Researcher: How does a nanobody grip a largely helical surface where greasy side chains lie among glutamates and other polar groups? It has to cover the former without stranding the latter away from water. The target is a DUF2240 domain-containing protein from Archaeoglobi, possibly just one domain of it.

Target sequence: MGFELEELLIEEKTIGERIIEEIAKKTGKNIQEIFSIISERQEKMANLLSFEVVALIVAKEAGLDISEYLKEVKKRIFDENSG

Starting nanobody: EVKLVESGGGLVQPGGSLRLSCAASGGIFSLFLVGWYRQTPGKQRDLVADIYGSYPLEYGDSVKGRFTISRDNTKNTVYLQMNSLKPEDTAVYYCARYNEATGGRNLENVDYWGQGTQVTVSS

The two are predicted to dock like this:
């Protein structure tokens, strides 16, 4: 049971992890620092947006092209809501 | 319905090791922003460690250097490796997922708790 699912998912990183890593590469900041920035922004926005959406906002402000990530986040949200 | 299930607790001698696991059951449920907490009778739950994706974020002062939190994305499972266990580590250990919408990593922002797994360190 578990090994079949593991084979299907063996190379998956979360969308959020990939976004944070690209912000780190672009800005030179470490991962903990970027996580804090995203979390503080999330709180300033009254926690109305998910961590991943706020991460995309921060990535765009850092000058990253977020077009493909935005498509991925939208797809995942639709999949979760569709059940 | 979504549930968190802890496993791996038990009785161990001082200096021993245990590995706790936290997995989700029921539907599509991601364990990306997760903490391990522990509780002794009559006290509040204390943070042991938390993690985002595969990146550990914080460890409690009393467990730094002895415990390691990790996540296996291929299994959607979070682990707590507990080494050099001490009697003071005796507690019920809980897995918790934080509400991603709020973003806060604190007790009031946990949206799912596991049932807990007992860890007892004694000679």
């Amino acid at each position: 049971m578990g090994f079949e699912l593991e084979e299907l998912l063996i190379e998956e990183k979360t969308i959020g992890e990939r976004i944070i890593e690209e912000i780190a590469k672009k800005t030179g900041k470490n991962i903990q620092e970027i996580f804090s920035i995203i979390s503080e922004r999330q709180e300033k926005m009254a926690n109305l947006l998910s961590f991943e959406v706020v991460a995309l906002i921060v990535a765009k402000e850092a000058g990253l092209d977020i077009s493909e990530y935005l498509k991925e986040v939208k797809k995942r949200i639709f999949d979760e809501n569709s059940g | 319905e979504v549930k968190l299930v802890e496993s791996g607790g038990g009785l161990v001698q001082p200096g021993g090791s245990l590995r706790l696991s936290c997995a989700a059951s029921g539907g599509i449920f991601s364990l990306f922003l997760v903490g391990w907490y522990r509780q002794t009778p009559g006290k509040q739950r204390d943070l042991v460690a938390d993690i985002y994706g595969s990146y550990p974020l914080e460890y409690g002062d009393s467990v730094k250097g002895r415990f390691t939190i990790s996540r296996d994305n291929t299994k959607n499972t979070v682990y707590l490796q507990m080494n050099s266990l001490k009697p003071e580590d005796t507690a019920v250990y809980y897995c918790a997922r934080y509400n991603e919408a709020t973003g806060g990593r604190n007790l009031e922002n946990v949206d799912y708790w596991g049932q807990g797994t007992q860890v007892t360190v004694s000679s």

Modeller: All structures and binding effects here are computed, not measured. Numbering is sequential along each chain, with no antibody scheme. At the start, the binder's CDR2 lies against target residues including E17, I20 and F35, while CDR1 reaches target T14 and CDR3 reaches target Q42. Each design is built on, and compared with, the best so far, our working design.

Researcher: What does G53→N + Y55→R + L57→K in CDR2 do?

Modeller: It is predicted to impair binding, so we keep the start. Binder G53 grazes target E17, Y55 lies against target E17, E21 and I31 with a hydrogen bond to E21, and L57 covers target F35. The variant cannot be placed reliably. Charges may suit those partly hydrophobic contacts poorly, even on an acidic target.

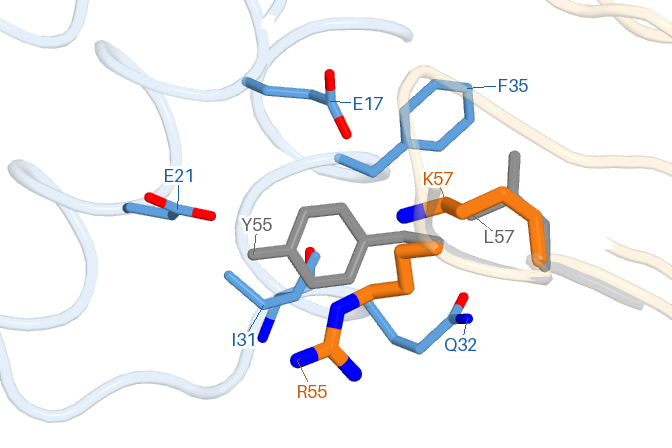
Y55→R and L57→K on the earlier pose near target E17, E21, I31 and F35, with old side chains gray, new ones orange and target residues blue. These views use one predicted model apiece and draw its polar contacts as dashes; some don't hold up in repeat predictions, and the text doesn't count them.

Researcher: And Y55→F in CDR2 + A101→Y in CDR3?

Modeller: A predicted gain, and this becomes the working design. F55 gives up the hydrogen bond to target E21 but adds target I20 to its packing. Y101 rests on target L49 and S50, which alanine only brushed. The binder's backbone gains bonds from E100 to target F51 and from G103 to target N47, while its F32 leaves target T14. Either substitution could be responsible.

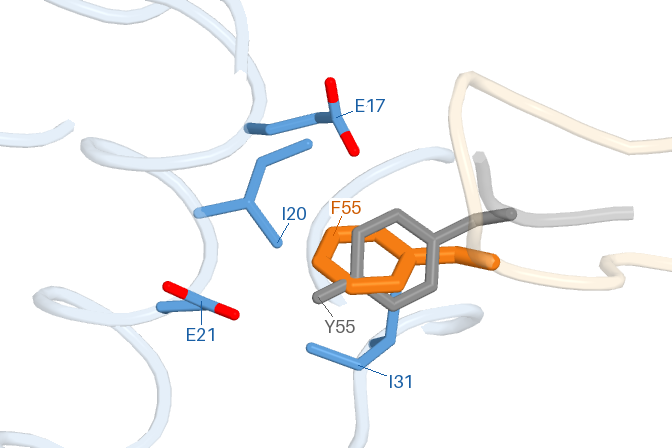
Y55→F beside target E17, I20, E21 and I31.

Researcher: What about I28→V in CDR1 + E100→D in CDR3?

Modeller: The pair is predicted to be tolerated, without benefit, and is not kept. Neither residue at 28 has a lasting target contact. D100 preserves the bonds to target Q42 and F51, plausibly because they use its backbone, and binder Y101 adds contact with target L48.

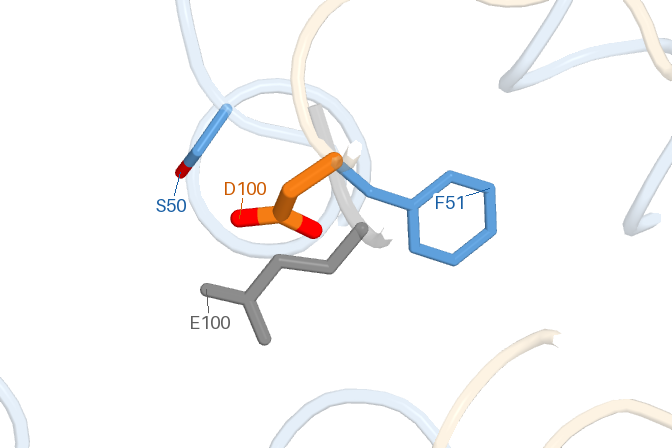
E100→D beside target S50 and F51.

Researcher: How does Y101→N fare?

Modeller: Predicted binding is about the same, so tyrosine stays. Packing against target L49 and S50 gives way to a backbone bond to target Q42, and binder E100 and G103 lose their backbone bonds. The ring seems dispensable.

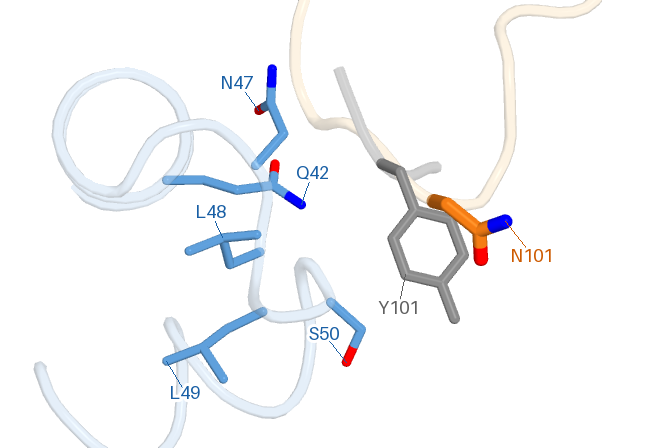
Y101→N near target Q42, L49 and S50.

Researcher: What comes of I28→V + G104→Y?

Modeller: No real change is expected, and neither is adopted. Position 28 still has no steady partner. In CDR3, Y104 packs against and hydrogen-bonds to target E43, which glycine did not engage, while binder G103 loses its bond to target N47. These changes may offset each other.

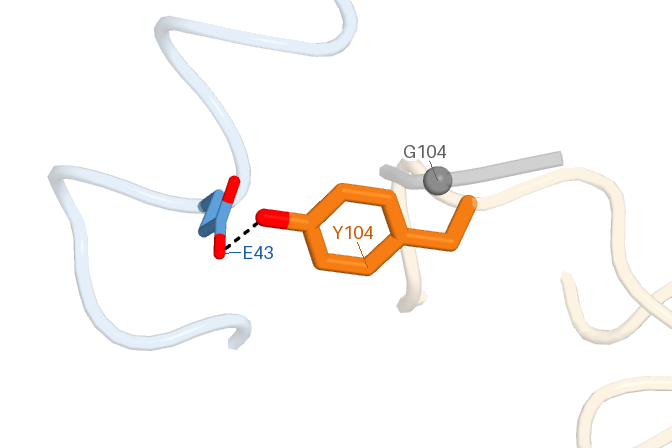
G104→Y beside target E43.

Researcher: And G53→K + E100→N + G103→Q, across CDR2 and CDR3?

Modeller: A large predicted loss, so the working design stands. In it, G53 sits close to target E17, and the backbones of E100 and G103 bond to target Q42, F51 and N47. The variant has no trustworthy pose. Replacing two glycines could crowd the interface or restrict the loops, but no single cause is isolated.

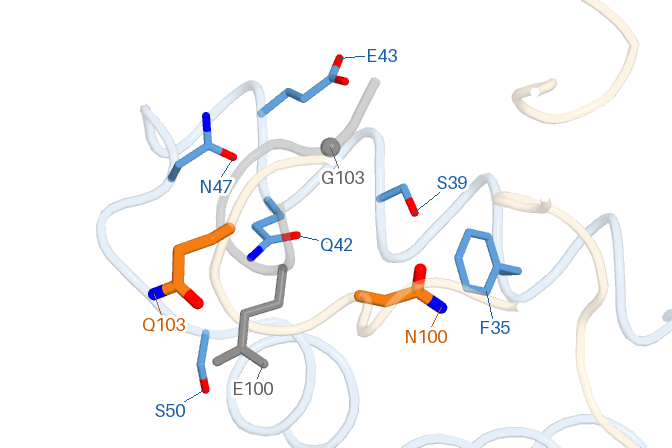
E100→N and G103→Q near target S39, Q42, N47 and S50.

Researcher: What happens with G26→R + G27→Y in CDR1 + Y52→S in CDR2?

Modeller: It is predicted to be severely damaging and is dropped. The glycines have no stable target contacts, whereas Y52 nestles against target G16, E17, I20, F35 and F51. The variant's placement is uncertain. Serine is probably too small and polar for that patch, though the CDR1 substitutions may contribute.

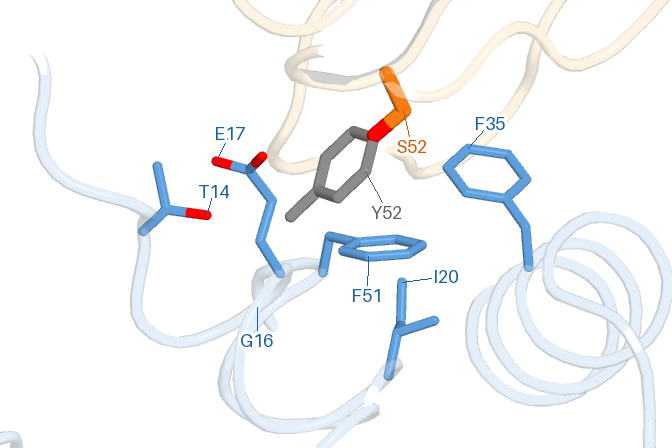
Y52→S on the earlier pose, facing target I20, F35 and F51.

Researcher: How about Y52→M?

Modeller: Methionine is predicted to be tolerated but no better, so Y52 remains. M52 holds target I20, F35 and F51 and lets go of G16 and E17. As the pose shifts, binder F32 takes over those two, L33 reaches target F51, and G103 loses its bond to target N47. A flexible hydrophobic chain can apparently stand in for the ring.

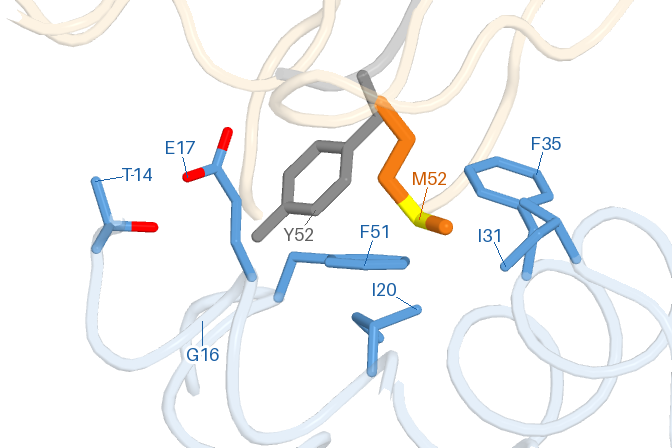
Y52→M among target G16, E17, I20, F35 and F51.

Researcher: What does I28→T do?

Modeller: It is predicted to improve binding and joins the working design. This CDR1 position becomes smaller and more polar, but neither residue steadily touches the target, so the contacts do not explain the gain.

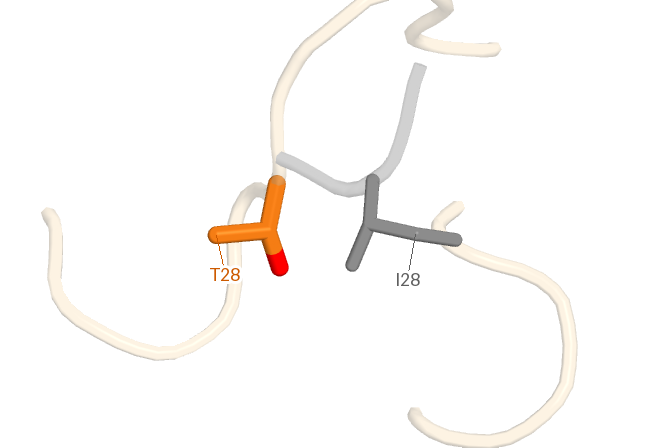
I28→T with the old binder laid onto the new pose and no target residue close enough to draw.

Researcher: And S30→G + P56→G + R105→K, one in each CDR?

Modeller: That is expected to hurt, and we leave it. Position 30 only skims target T14 either way. K105 sits more firmly on target F35 than arginine does in the working design, but G56 loses proline's backbone bond to target Q32. The added glycines may make the loops too floppy.

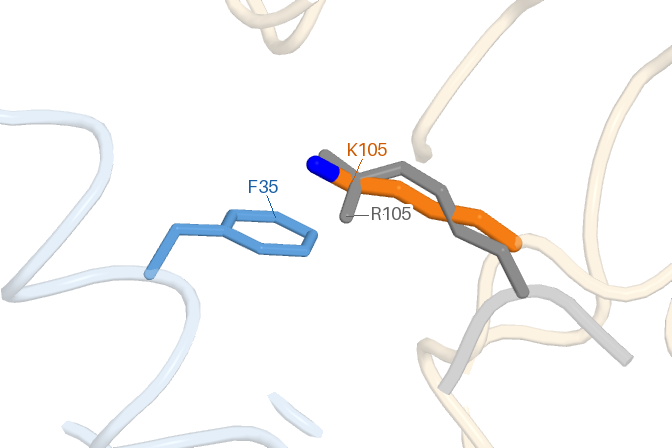
R105→K beside target F35.

Researcher: What about P56→S + Y101→D + G103→D?

Modeller: Binding is predicted to be greatly impaired, so none is kept. Beforehand, P56 bonds to target Q32, Y101 covers target L49 and S50, and G103 lies near target Q42 and E43. Afterwards, no dependable pose emerges. The acidic target may repel two more carboxylates, and losing proline could also matter.

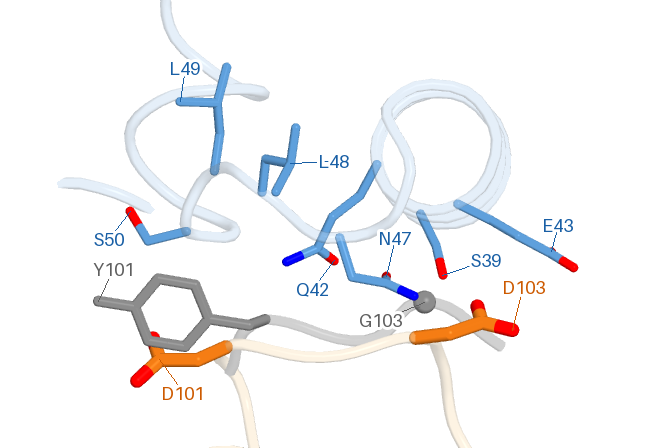
Y101→D and G103→D near target Q42, E43, L49 and S50.

Researcher: How does F55→Y + E100→D + T102→N fare?

Modeller: A predicted loss, leaving the working design unchanged. Y55 regains the hydrogen bond to target E21 but loses packing with target E17 and I20. D100 keeps its backbone bonds but comes off target S50. N102 bonds to target N47, which threonine only grazed, and binder G104 bonds to target E43. Perhaps these new hydrogen bonds, which compete with water, cannot repay the lost packing.

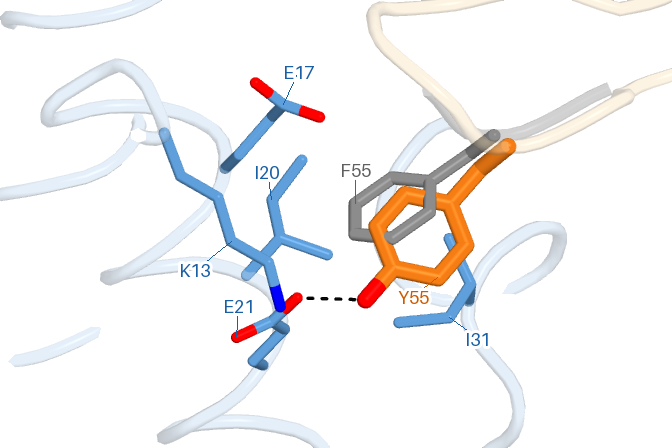
F55→Y beside target E17, I20, E21 and I31.

Researcher: What comes of Y52→L?

Modeller: It is predicted to impair binding and is set aside. The nanobody adopts a different pose, with position 52 leaving target G16, I20, F35 and F51 for glancing contact with target I37, R41, V58 and E61. Hydrophobicity alone seems insufficient: branched leucine may lack the reach of tyrosine or the pliability of methionine.

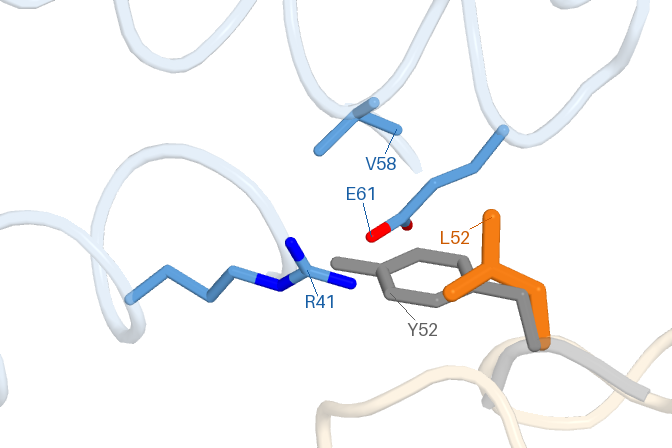
Y52→L with the old binder laid onto the new pose, near target R41, V58 and E61.

Researcher: And Y52→L + S54→T, both in CDR2?

Modeller: The predicted loss is large, and the pair is dropped. L52 again leaves its patch in a different pose. Where S54 bonds to target E17 through backbone and side chain, T54 bonds to target E33. Threonine appears to add a cost alongside leucine, though this displaced pose says little about its fit at the original site.

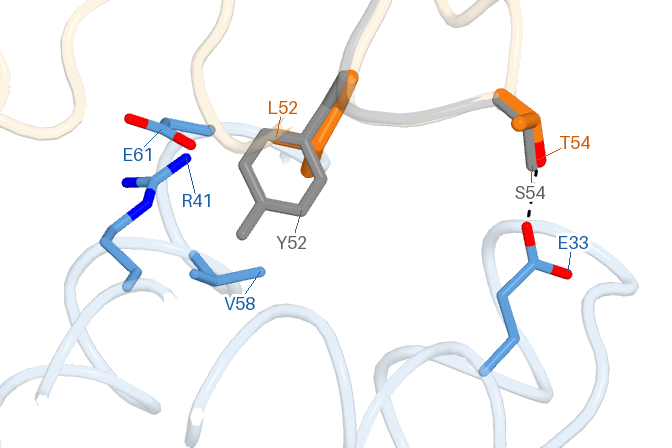
Y52→L and S54→T with the old binder laid onto the new pose, near target E33, R41, V58 and E61.

Researcher: What happens with S54→T + Y101→G + N106→T?

Modeller: It is predicted to be advantageous and becomes the working design. T54 keeps both bonds to target E17, and position 106 in CDR3 has no steady contact before or after. The pose shifts: tyrosine's packing on target L49 and S50 goes, and G101 takes over the backbone bonds to target Q42 and F51 from binder E100. Binder F32 returns to target T14. Glycine may let the loop approach more closely, but this design cannot apportion credit.

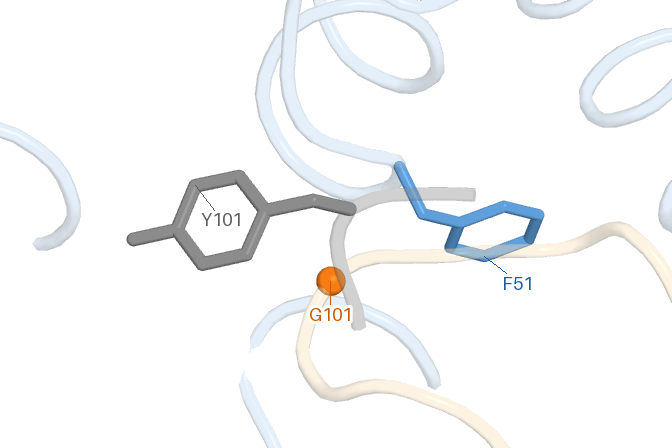
Y101→G with the old binder laid onto the new pose, beside target F51.

Researcher: What does Y52→L do in this background?

Modeller: It is expected to hurt badly, so Y52 stays. Tyrosine spans target G16, E17, I20, F35 and F51, while the leucine variant has no convincing placement. That again suggests a poor match in shape.

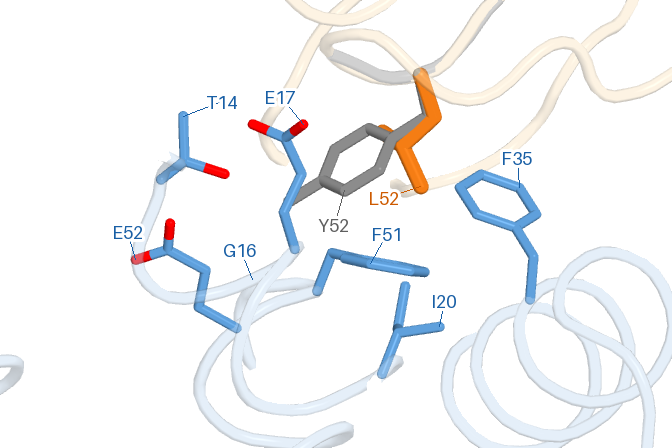
Y52→L on the earlier pose, facing target I20, F35 and F51.

Researcher: And G101→Y?

Modeller: A large predicted loss, so we keep glycine. Tyrosine recovers its packing on target L49 and S50, and the backbone bonds to target Q42 and F51 pass back to binder E100. This isolates glycine's value in the present background, where bonding through residue 101 seems worth more than the ring's packing. Asparagine, neutral earlier, made the Q42 bond without the F51 one.

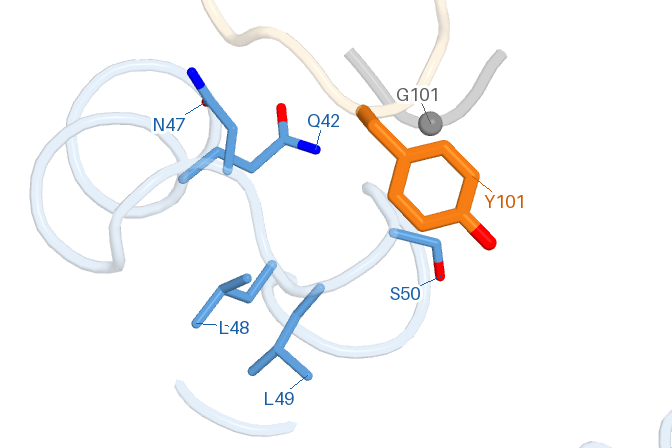
G101→Y with the old binder laid onto the new pose, near target Q42, L49 and S50.

Researcher: How about F32→I + Y52→R + G103→A, one in each CDR?

Modeller: That is predicted to be highly damaging and is not adopted. In the working design, F32 leans on target T14, Y52 covers the patch around target F35, and G103's backbone bonds to target Q42. The variant's contacts cannot be assigned with confidence. A charge on the hydrophobic patch is a plausible cause, though the other substitutions may share the blame.

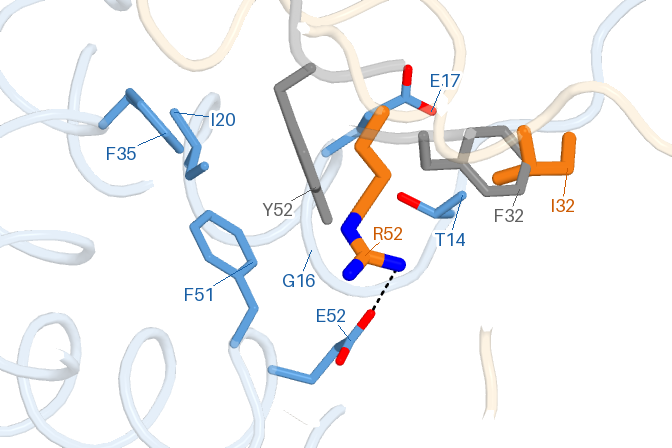
Y52→R and F32→I near target T14, I20, F35 and F51.

Researcher: Which design comes out best overall?

Modeller: The one carrying I28→T + S54→T + Y55→F + A101→G + N106→T. It is a large predicted gain over the start, with moderate confidence in the modelled interface.

Its sequence: EVKLVESGGGLVQPGGSLRLSCAASGGTFSLFLVGWYRQTPGKQRDLVADIYGTFPLEYGDSVKGRFTISRDNTKNTVYLQMNSLKPEDTAVYYCARYNEGTGGRTLENVDYWGQGTQVTVSS

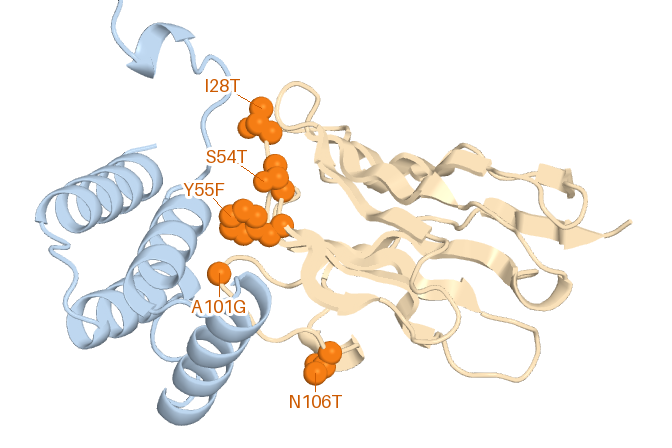
The whole final complex, with the target pale blue, the binder pale orange and side chains that differ from the start as orange spheres.

Researcher: So what does this target want from a binder?

Modeller: The predictions favor hydrophobic cover for target I20, I31, F35 and F51, mostly from CDR2. Binder position 52 suits tyrosine, with methionine tolerated. Phenylalanine looks preferable at 55, though it is never changed alone, and binder L33, L57 and R105 gather on target F35. Around that core, a small hydroxyl side chain at binder 54 bonds to target E17, and the backbone of binder P56 bonds to target Q32.

In CDR3 they favor backbone hydrogen bonds, with glycine at 101 meeting target Q42 and F51, and glycine at 103 meeting Q42. Binder E100 ends up near target E80, a possible repulsion. Threonine at binder 28 is favored for no visible reason. The predictions argue against leucine at 52 and, in the final background, tyrosine at 101. Less directly, from combined substitutions, they discourage charges at 52, 55 and 57, extra acids in CDR3, replacing P56, and trading packing for extra hydrogen bonds.